# A nanobody against an asparagine-lined repeat surface

The surface this nanobody covered was mostly helical, lined with asparagines and edged with histidines, aspartates and a few hydrophobic side chains. It belonged to a tetratricopeptide repeat protein from Streptomyces. All structures and binding outcomes here were computed, and none came from an experiment.

Target sequence: MGPDHPDTLTSRNNLANALHDLGELRQSAEFHQQNLTDRERVLGPDHPHTLNSRNNLAATLSELGEYQQAADLHRQNLTGYERILGPDHPDTLSSRNNLANARARLAEVGRRRWGQLPRRR

Starting nanobody: QVQLVESGGGLVQAGGSLRLSCGASGTRSSPYEMGWYRQASGKQRELVASIWLGGATEYADSVKGRFTISRDNAKNTVYLQMNSLKPEDTAVYYCKAGLSLKRLERDYWGQGTQVTVSS

The predicted pose of the binder on its target:
């Protein structure tokens, strides 16, 4: 059974999710990234299973505080969900909310950094 | 705790029909995708048909026009109507469900049900 076989990709997805559930977020992100890369190559960037891997990576990166990466991934997924499921489908709406949340968290981190400028003297 | 249970497999003569069912239990969430895969002896598992929560479907070319996938979202159950069966359709058929659980997309497999088509 080759590394690109659907059973291998499904098993790796399940392993990455288990690691996430245990709080091993960096290792989970690495496996989700590998699955995303492999699914993009084998199935294409807009295949529903590719969108699933991108969602899982983005969710895991958000929990790691990597909000720029998560927002970029959620933006890519929103386009795909809109095409596949339509703009009003619950999963498309959830994807839109995920993007908005990641952008809000990114903006919050940016405000905190600028609002903590050192005092002179 | 999520479990998928297939039923409806069996032995059938070529040209006959079977209807497979798969119910998802252990969750109140509707799977965003349910589907059927099959594995013939000595071959890799392959997609037969899948259906999204919104009703979009995908079929393998080899079954197009003969098989119909449908779902009952209230029961979290997917069906595969298999008509005009051929010996080449002989395989173990597996149900697969995709669920969003705790913000992650998770995959679940059933145990498989044997379909044997005799000539």
């Amino acid at each position: 059974m080759g590394p690109d076989h659907p059973d291998t990709l499904t098993s790796r997805n399940n392993l990455a999710n288990a690691l996430h559930d245990l709080g091993e977020l960096r290792q989970s992100a690495e496996f989700h990234q590998q699955n995303l890369t492999d699914r993009e190559r084998v199935l294409g960037p807009d295949h529903p299973h590719t969108l699933n891997s991108r969602n899982n990576l983005a969710a895991t990166l958000s929990e790691l505080g990597e909000y720029q990466q998560a927002a970029d991934l959620h933006r890519q997924n929103l386009t795909g969900y809109e095409r596949i499921l339509g703009p009003d489908h619950p999963d498309t709406l959830s994807s839109r909310n995920n993007l908005a949340n990641a952008r809000a968290r990114l903006a919050e981190v940016g405000r905190r950094r600028w609002g903590q400028l050192p005092r002179r003297r | 705790q999520v479990q998928l249970v297939e039923s409806g497999g069996g032995l059938v003569q070529a040209g006959g029909s079977l209807r497979l069912s798969c119910g998802a239990s252990g969750t109140r969430s509707s799977p965003y995708e349910m589907g059927w895969y099959r594995q013939a002896s000595g071959k890799q598992r392959e997609l037969v048909a899948s259906i999204w929560l919104g009703g979009a479907t995908e079929y393998a070319d080899s079954v197009k026009g003969r098989f119909t996938i449908s779902r009952d979202n209230a029961k979290n159950t997917v069906y595969l109507q298999m008509n005009s069966l051929k010996p080449e359709d002989t395989a173990v058929y597996y149900c697969k469900a995709g669920l969003s659980l705790k913000r992650l997309e998770r995959d679940y497999w059933g145990q498989g049900t044997q379909v044997t088509v005799s000539s």

Numbering is sequential along each chain, without an antibody scheme. In the starting model, the binder's CDR3 lay across target Thr10, Asn13, Asn17, Asn52, Asn55 and Asn56, while CDR1 and CDR2 reached toward target Pro48, His49 and His89. Each mutant was made from, and compared with, the best design so far, called the working design.

## 1. p.Asp107His

Binder Asp107, in CDR3, rested on target Thr10 and hydrogen-bonded to Asn13. The p.Asp107His variant was predicted to leave the nanobody far less able to bind. No reliable pose emerged, perhaps because a bulkier, largely neutral ring could not stand in for the carboxylate.

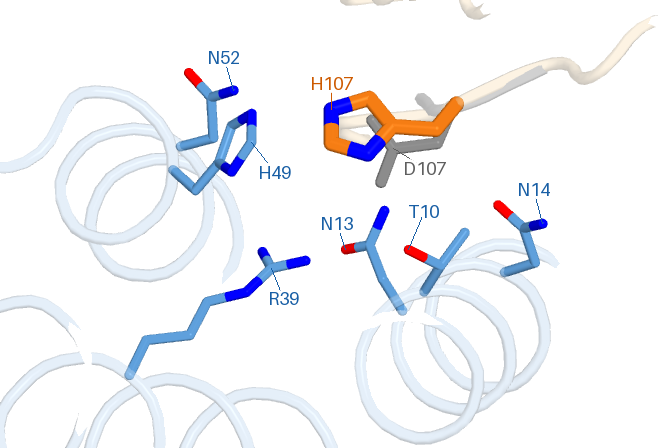
Binder p.Asp107His overlaid on the earlier pose, with the old side chain gray, the new one orange, and target residues including Thr10, Asn13 and Arg39 blue. In every panel, a dashed line is a polar contact in that particular model; the description keeps to bonds found in a majority of the models.

## 2. p.Leu104Glu

Binder Leu104, also in CDR3, sat against target Asn17, His20 and Asn56. Scoring p.Leu104Glu suggested much poorer predicted binding. The nanobody could not be placed with confidence, and partly burying a charge where leucine had been was probably costly.

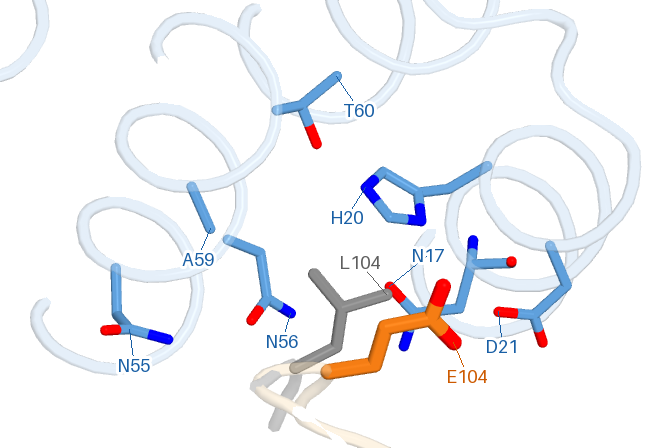
Binder p.Leu104Glu on the earlier pose, near target Asn17, His20 and Asp21.

## 3. p.Leu104Gly

This mutation removed the binder side chain that met target Asn17, His20 and Asn56. The change was expected to hurt binding severely. The complex was left undefined, plausibly because glycine both emptied the site and loosened the loop.

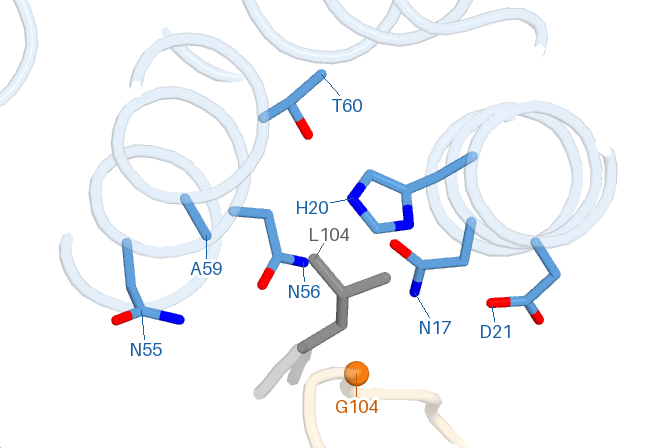
Binder p.Leu104Gly on the earlier pose, beside target Asn17, His20 and Asn56.

## 4. p.Leu104Phe

An aromatic ring replaced the same leucine, between target Asn17, His20 and Asn56. For the binder carrying p.Leu104Phe, modelled association was strongly disfavored relative to the working design. There was no trustworthy pose to inspect, but hydrophobicity alone seemed insufficient, and the ring may have been too large or too flat.

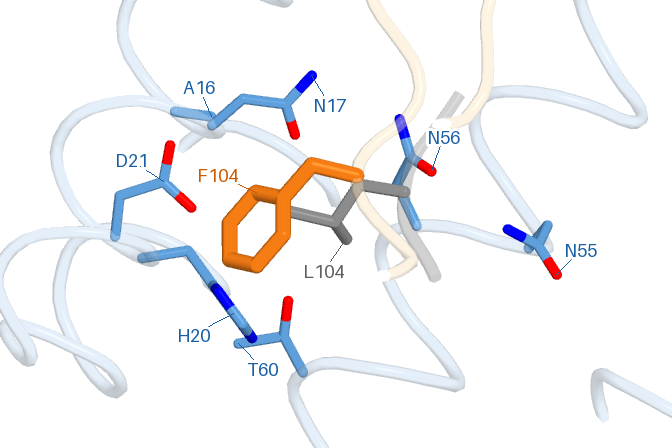
Binder p.Leu104Phe on the earlier pose, with target Ala16, Asn17 and His20.

## 5. p.Lys96Arg

Binder Lys96, at the base of CDR3, only grazed target Thr10. The p.Lys96Arg variant was predicted to bind about as well, and was not kept. Arginine brushed target His49, while binder Arg45 gained a backbone hydrogen bond to target His5 and packing against Asp7. Exchanging positive residues at so marginal a contact apparently mattered little.

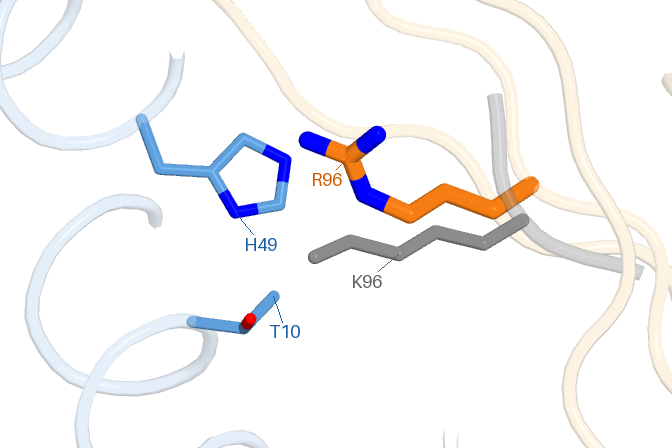
Binder p.Lys96Arg with target Thr10 and His49.

## 6. p.Glu105Ile

Binder Glu105, in CDR3, made backbone hydrogen bonds to target Asn13, Asn17 and Asn56. It also lay against Asn52, Asn55 and Asn56 and hydrogen-bonded to Asn55. Scoring p.Glu105Ile pointed to better predicted binding, and this mutant became the working design.

Isoleucine kept the backbone bonds and the packing against target Asn52 and Asn55, but gave up the Asn55 hydrogen bond and the Asn56 packing. Elsewhere, binder Arg45 gained a backbone hydrogen bond to target His5, and binder Lys96 a hydrogen bond to target Thr10. A β-branched, nonpolar side chain may have steadied the backbone while costing less to desolvate than glutamate.

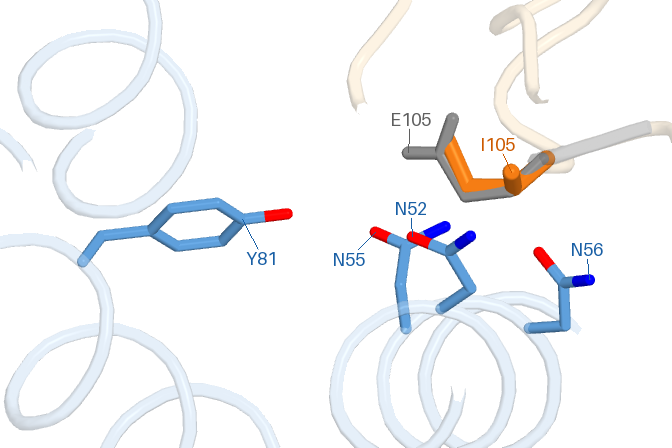
Binder p.Glu105Ile among target Asn52, Asn55, Asn56 and Tyr81.

## 7. p.Leu104Val

Valine shortened the binder side chain touching target Asn17, His20 and Asn56. The change was computed to hurt binding badly. No dependable arrangement was found; valine, branching closer to the backbone, probably lacked leucine's reach.

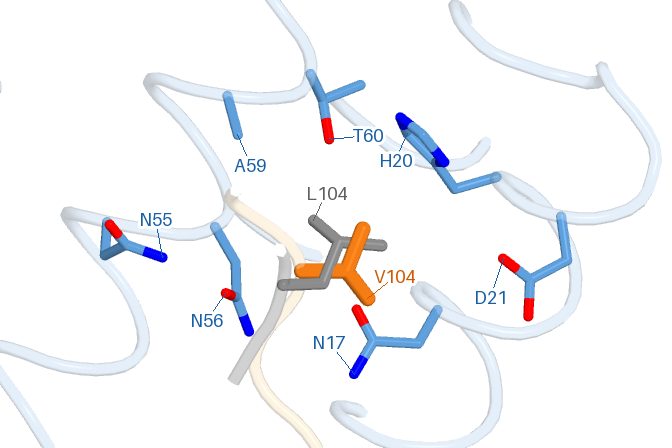
Binder p.Leu104Val on the earlier pose, facing target Asn17, His20 and Asn56.

## 8. p.Tyr32Leu

Binder Tyr32, in CDR1, had started on target Asn52 but now leaned on Tyr81 and Asp91. With p.Tyr32Leu, predicted association was favored over the working design, and the mutation was carried forward. Leucine held the contact with target Asp91 but not Tyr81, and binder Arg45 gained packing against target Asp7. The smaller residue may have fitted more easily, though the contacts offered no clear explanation.

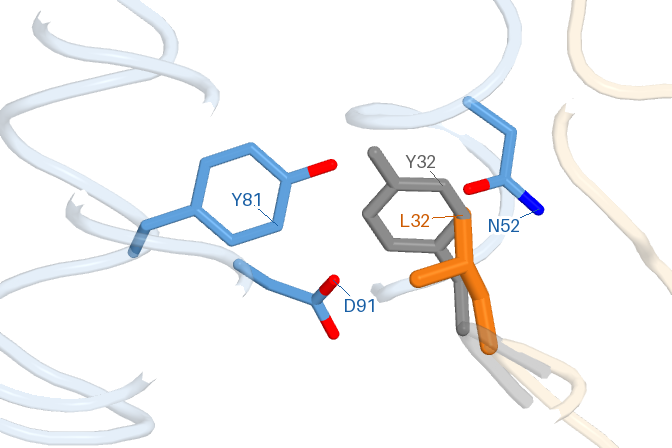
Binder p.Tyr32Leu with target Asn52, Tyr81 and Asp91.

## 9. p.Ala56Gly and p.Ser100Asn

Neither binder Ala56 in CDR2 nor Ser100 in CDR3 touched the target consistently. The double variant was predicted to be better able to bind, and it became the working design.

The new residues made no lasting contact either. However, binder Leu32 traded target Asp91 for Pro48 and Tyr81, and binder Glu33 also settled against Pro48. An indirect adjustment of the loops seemed likely, but neither mutation could be credited separately.

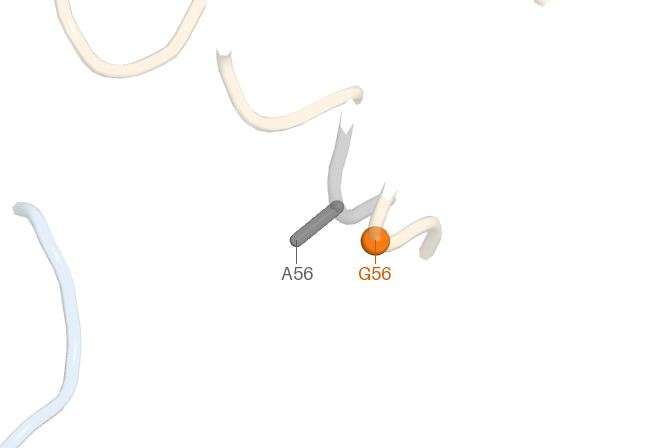
Binder p.Ala56Gly, with no target residue near enough to draw.

## 10. p.Leu104Asp

A short acidic side chain replaced the binder leucine lying on target Asn17, His20 and Asn56. Scoring p.Leu104Asp suggested far weaker computed binding. The model settled on no convincing pose. As with glutamate, lost nonpolar contact and a poorly solvated charge were plausible causes.

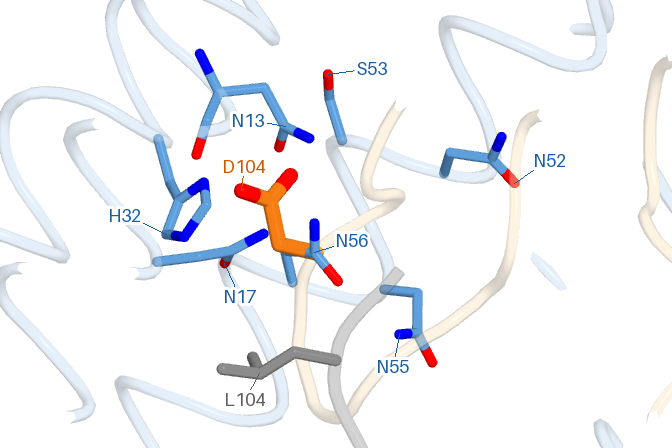
Binder p.Leu104Asp on the earlier pose, near target Asn13, Asn17 and Asn56.

## 11. p.Leu53Gln and p.Asp107His

Binder Leu53, in CDR2, touched target Leu85 and His89. Binder Asp107 still met target Thr10 and Asn13, and now had a backbone hydrogen bond to Asn14. Together the changes were predicted to hurt binding greatly, and the pose became uncertain. His107 had been damaging alone and may have sufficed here, so the effect of Gln53 remained unknown.

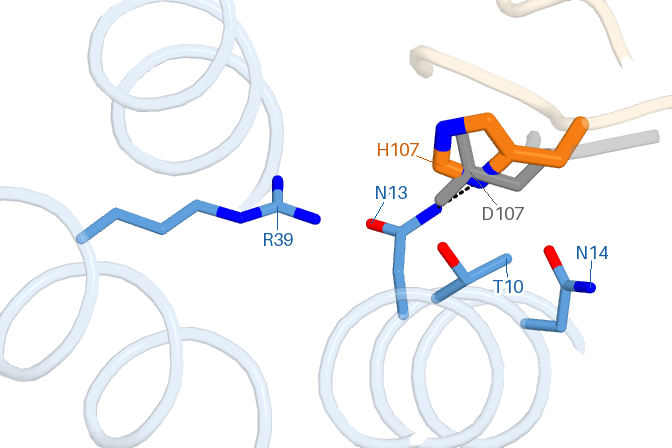
Binder p.Asp107His with target Thr10, Asn13, Asn14 and Arg39.

## 12. p.Leu104Ile and p.Asp107Thr

These mutations altered the binder's leucine against target Asn17, His20 and Asn56, and its aspartate against Thr10, Asn13 and Asn14. Modelled association was heavily disfavored relative to the working design. No contacts could be assigned reliably. The shifted branch point, the missing carboxylate or both could have been responsible.

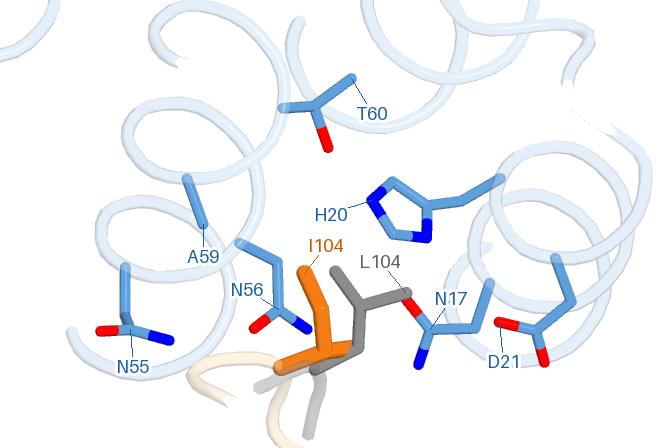
Binder p.Leu104Ile beside target Asn17, His20 and Asn56.

## 13. p.Leu32Met and p.Leu104Tyr

Binder Leu32 by now nestled among target Pro48, Leu51, Tyr81 and Leu85, while binder Leu104 remained on Asn17, His20 and Asn56. This variant was expected to be far less able to bind. It had no well-defined pose. The phenylalanine result cast suspicion on Tyr104, although this pair could not separate the two effects.

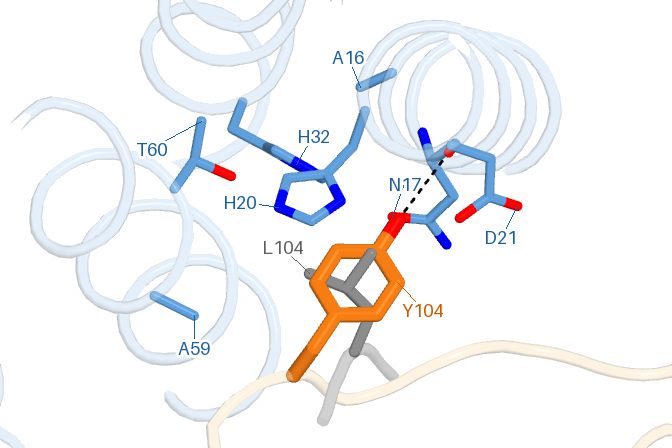
Binder p.Leu104Tyr near target Ala16, Asn17, His20 and His32.

## 14. p.Lys96Glu and p.Arg103Glu

Binder Lys96 touched and hydrogen-bonded to target Thr10, close to the like charge of target Arg39. Binder Arg103, in CDR3, only skimmed target Asn55, Ala59 and Asn101. Scoring the two charge reversals suggested essentially unchanged predicted binding, and the working design stayed as it was.

Glu96 lightly touched target His49, and Glu103 grazed Asn55, Asn56 and Ala59. Binder Gln44 and Trp52 gained contact with target His5 and Ile84, respectively, while binder Ile105 lost packing against Asn55 and Asn56. Either these charges mattered little, or gains and losses cancelled.

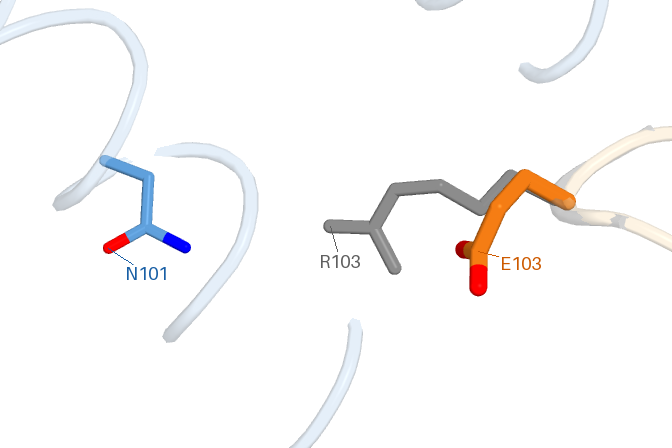
Binder p.Arg103Glu with target Asn101.

## 15. p.Ile105Glu

Binder Ile105 lay on target Asn52, Asn55 and Asn56, with backbone hydrogen bonds to Asn13, Asn17 and Asn56. Restoring glutamate was computed to hurt binding sharply.

The backbone bonds survived, but packing shrank to target Asn52 alone. Binder Leu32 also lost target Pro48 and Tyr81, and binder Glu33 lost Pro48. This suggested that isoleucine helped seat CDR1 as well as its own loop.

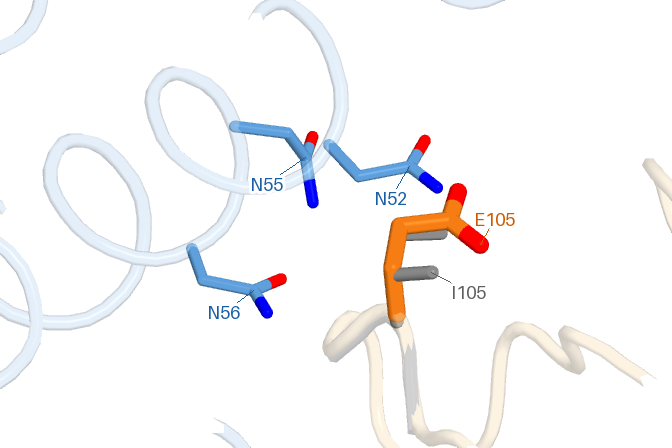
Binder p.Ile105Glu against target Asn52, Asn55 and Asn56.

## 16. p.Leu104Tyr

Tyrosine replaced the binder leucine at target Asn17, His20 and Asn56, this time as the only mutation. Predicted association was strongly disfavored relative to the working design, with no credible pose. The ring was probably a poor fit, and could have accounted for mutant 13 without any contribution from Met32.

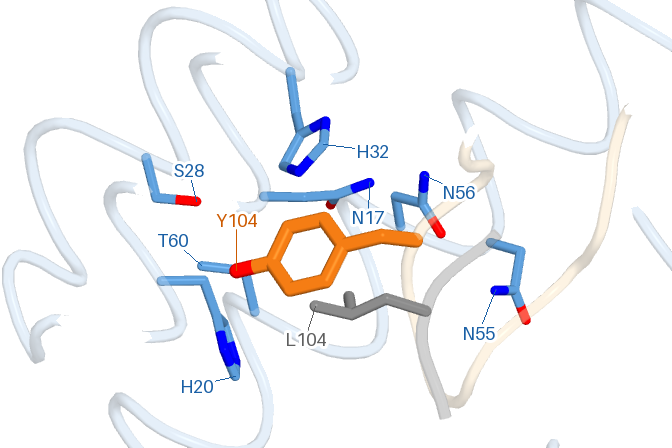
Binder p.Leu104Tyr on the earlier pose, near target Asn17, His20, Ser28 and His32.

## 17. p.Glu33Trp

Binder Glu33, in CDR1, rested against target Pro48 and His49 and hydrogen-bonded to the histidine. The p.Glu33Trp variant was predicted to be less able to bind. Tryptophan made the same kinds of contact, but binder Arg45 lost its backbone bond to target His5 and its packing against Asp7, and binder Ile105 lost packing against Asn56. Accommodating the indole may have nudged the nanobody out of position.

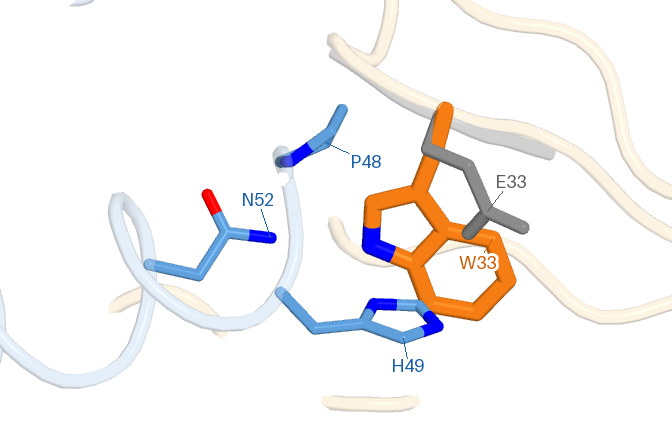
Binder p.Glu33Trp with target Pro48, His49 and Asn52.

## 18. p.Ile105Ser and p.Asp107Leu

Binder Ile105 covered target Asn52, Asn55 and Asn56, and binder Asp107 engaged Thr10, Asn13 and Asn14. Scoring the pair suggested much poorer predicted binding. The binder's placement was unresolved. Serine offered less packing surface and leucine no side-chain hydrogen bond, so either could have contributed.

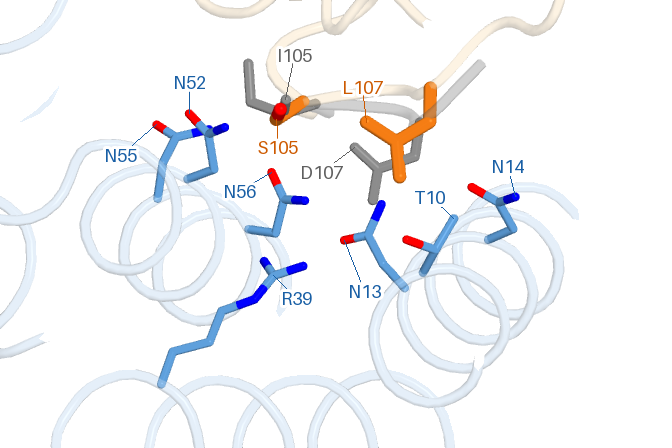
Binder p.Ile105Ser and p.Asp107Leu with target Thr10, Asn13, Asn52, Asn55 and Asn56.

## The resulting design and what the target favored

The best design was mutant 9, carrying p.Tyr32Leu, p.Ala56Gly, p.Ser100Asn and p.Glu105Ile. It was predicted to bind far better than the starting nanobody, through a confidently modelled interface.

Final nanobody: QVQLVESGGGLVQAGGSLRLSCGASGTRSSPLEMGWYRQASGKQRELVASIWLGGGTEYADSVKGRFTISRDNAKNTVYLQMNSLKPEDTAVYYCKAGLNLKRLIRDYWGQGTQVTVSS

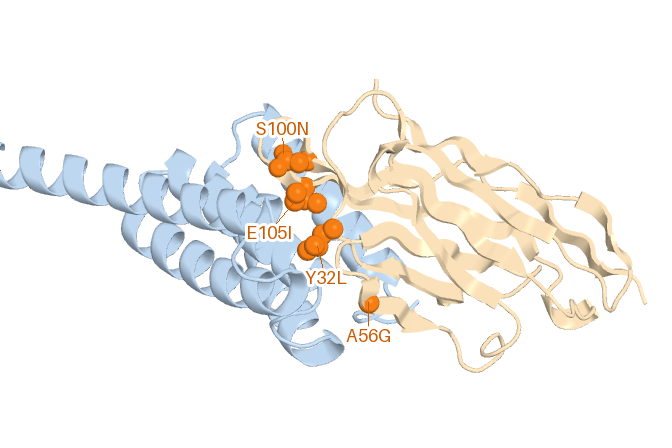
The whole final complex, with the target pale blue, the binder pale orange and side chains that differ from the start as orange spheres.

The predictions favored a CDR3 that hydrogen-bonded to the target's asparagines through the backbone and covered them with aliphatic side chains. At binder position 104 that meant leucine, since every smaller, acidic or aromatic replacement fared far worse. Isoleucine was preferred over glutamate at 105. Aspartate was the residue to keep at 107, although only histidine was tested there alone.

Around this core, the models favored binder Leu32 on the target's hydrophobic patch of Pro48, Leu51, Tyr81 and Leu85, and binder Glu33 over bulky tryptophan at target His49. Binder Gly56 and Asn100 were supported only as a pair, while positions 96 and 103 tolerated a joint charge reversal.

Binder Arg45 and Arg106 formed salt bridges with target Asp7 and Asp21, respectively, and binder Trp52, Leu53 and Trp109 added packing, but none was probed individually. The predictions argued for preserving Leu104, Ile105 and Asp107, avoiding acidic residues at 104 and 105, and seeking further gains in the surrounding loops.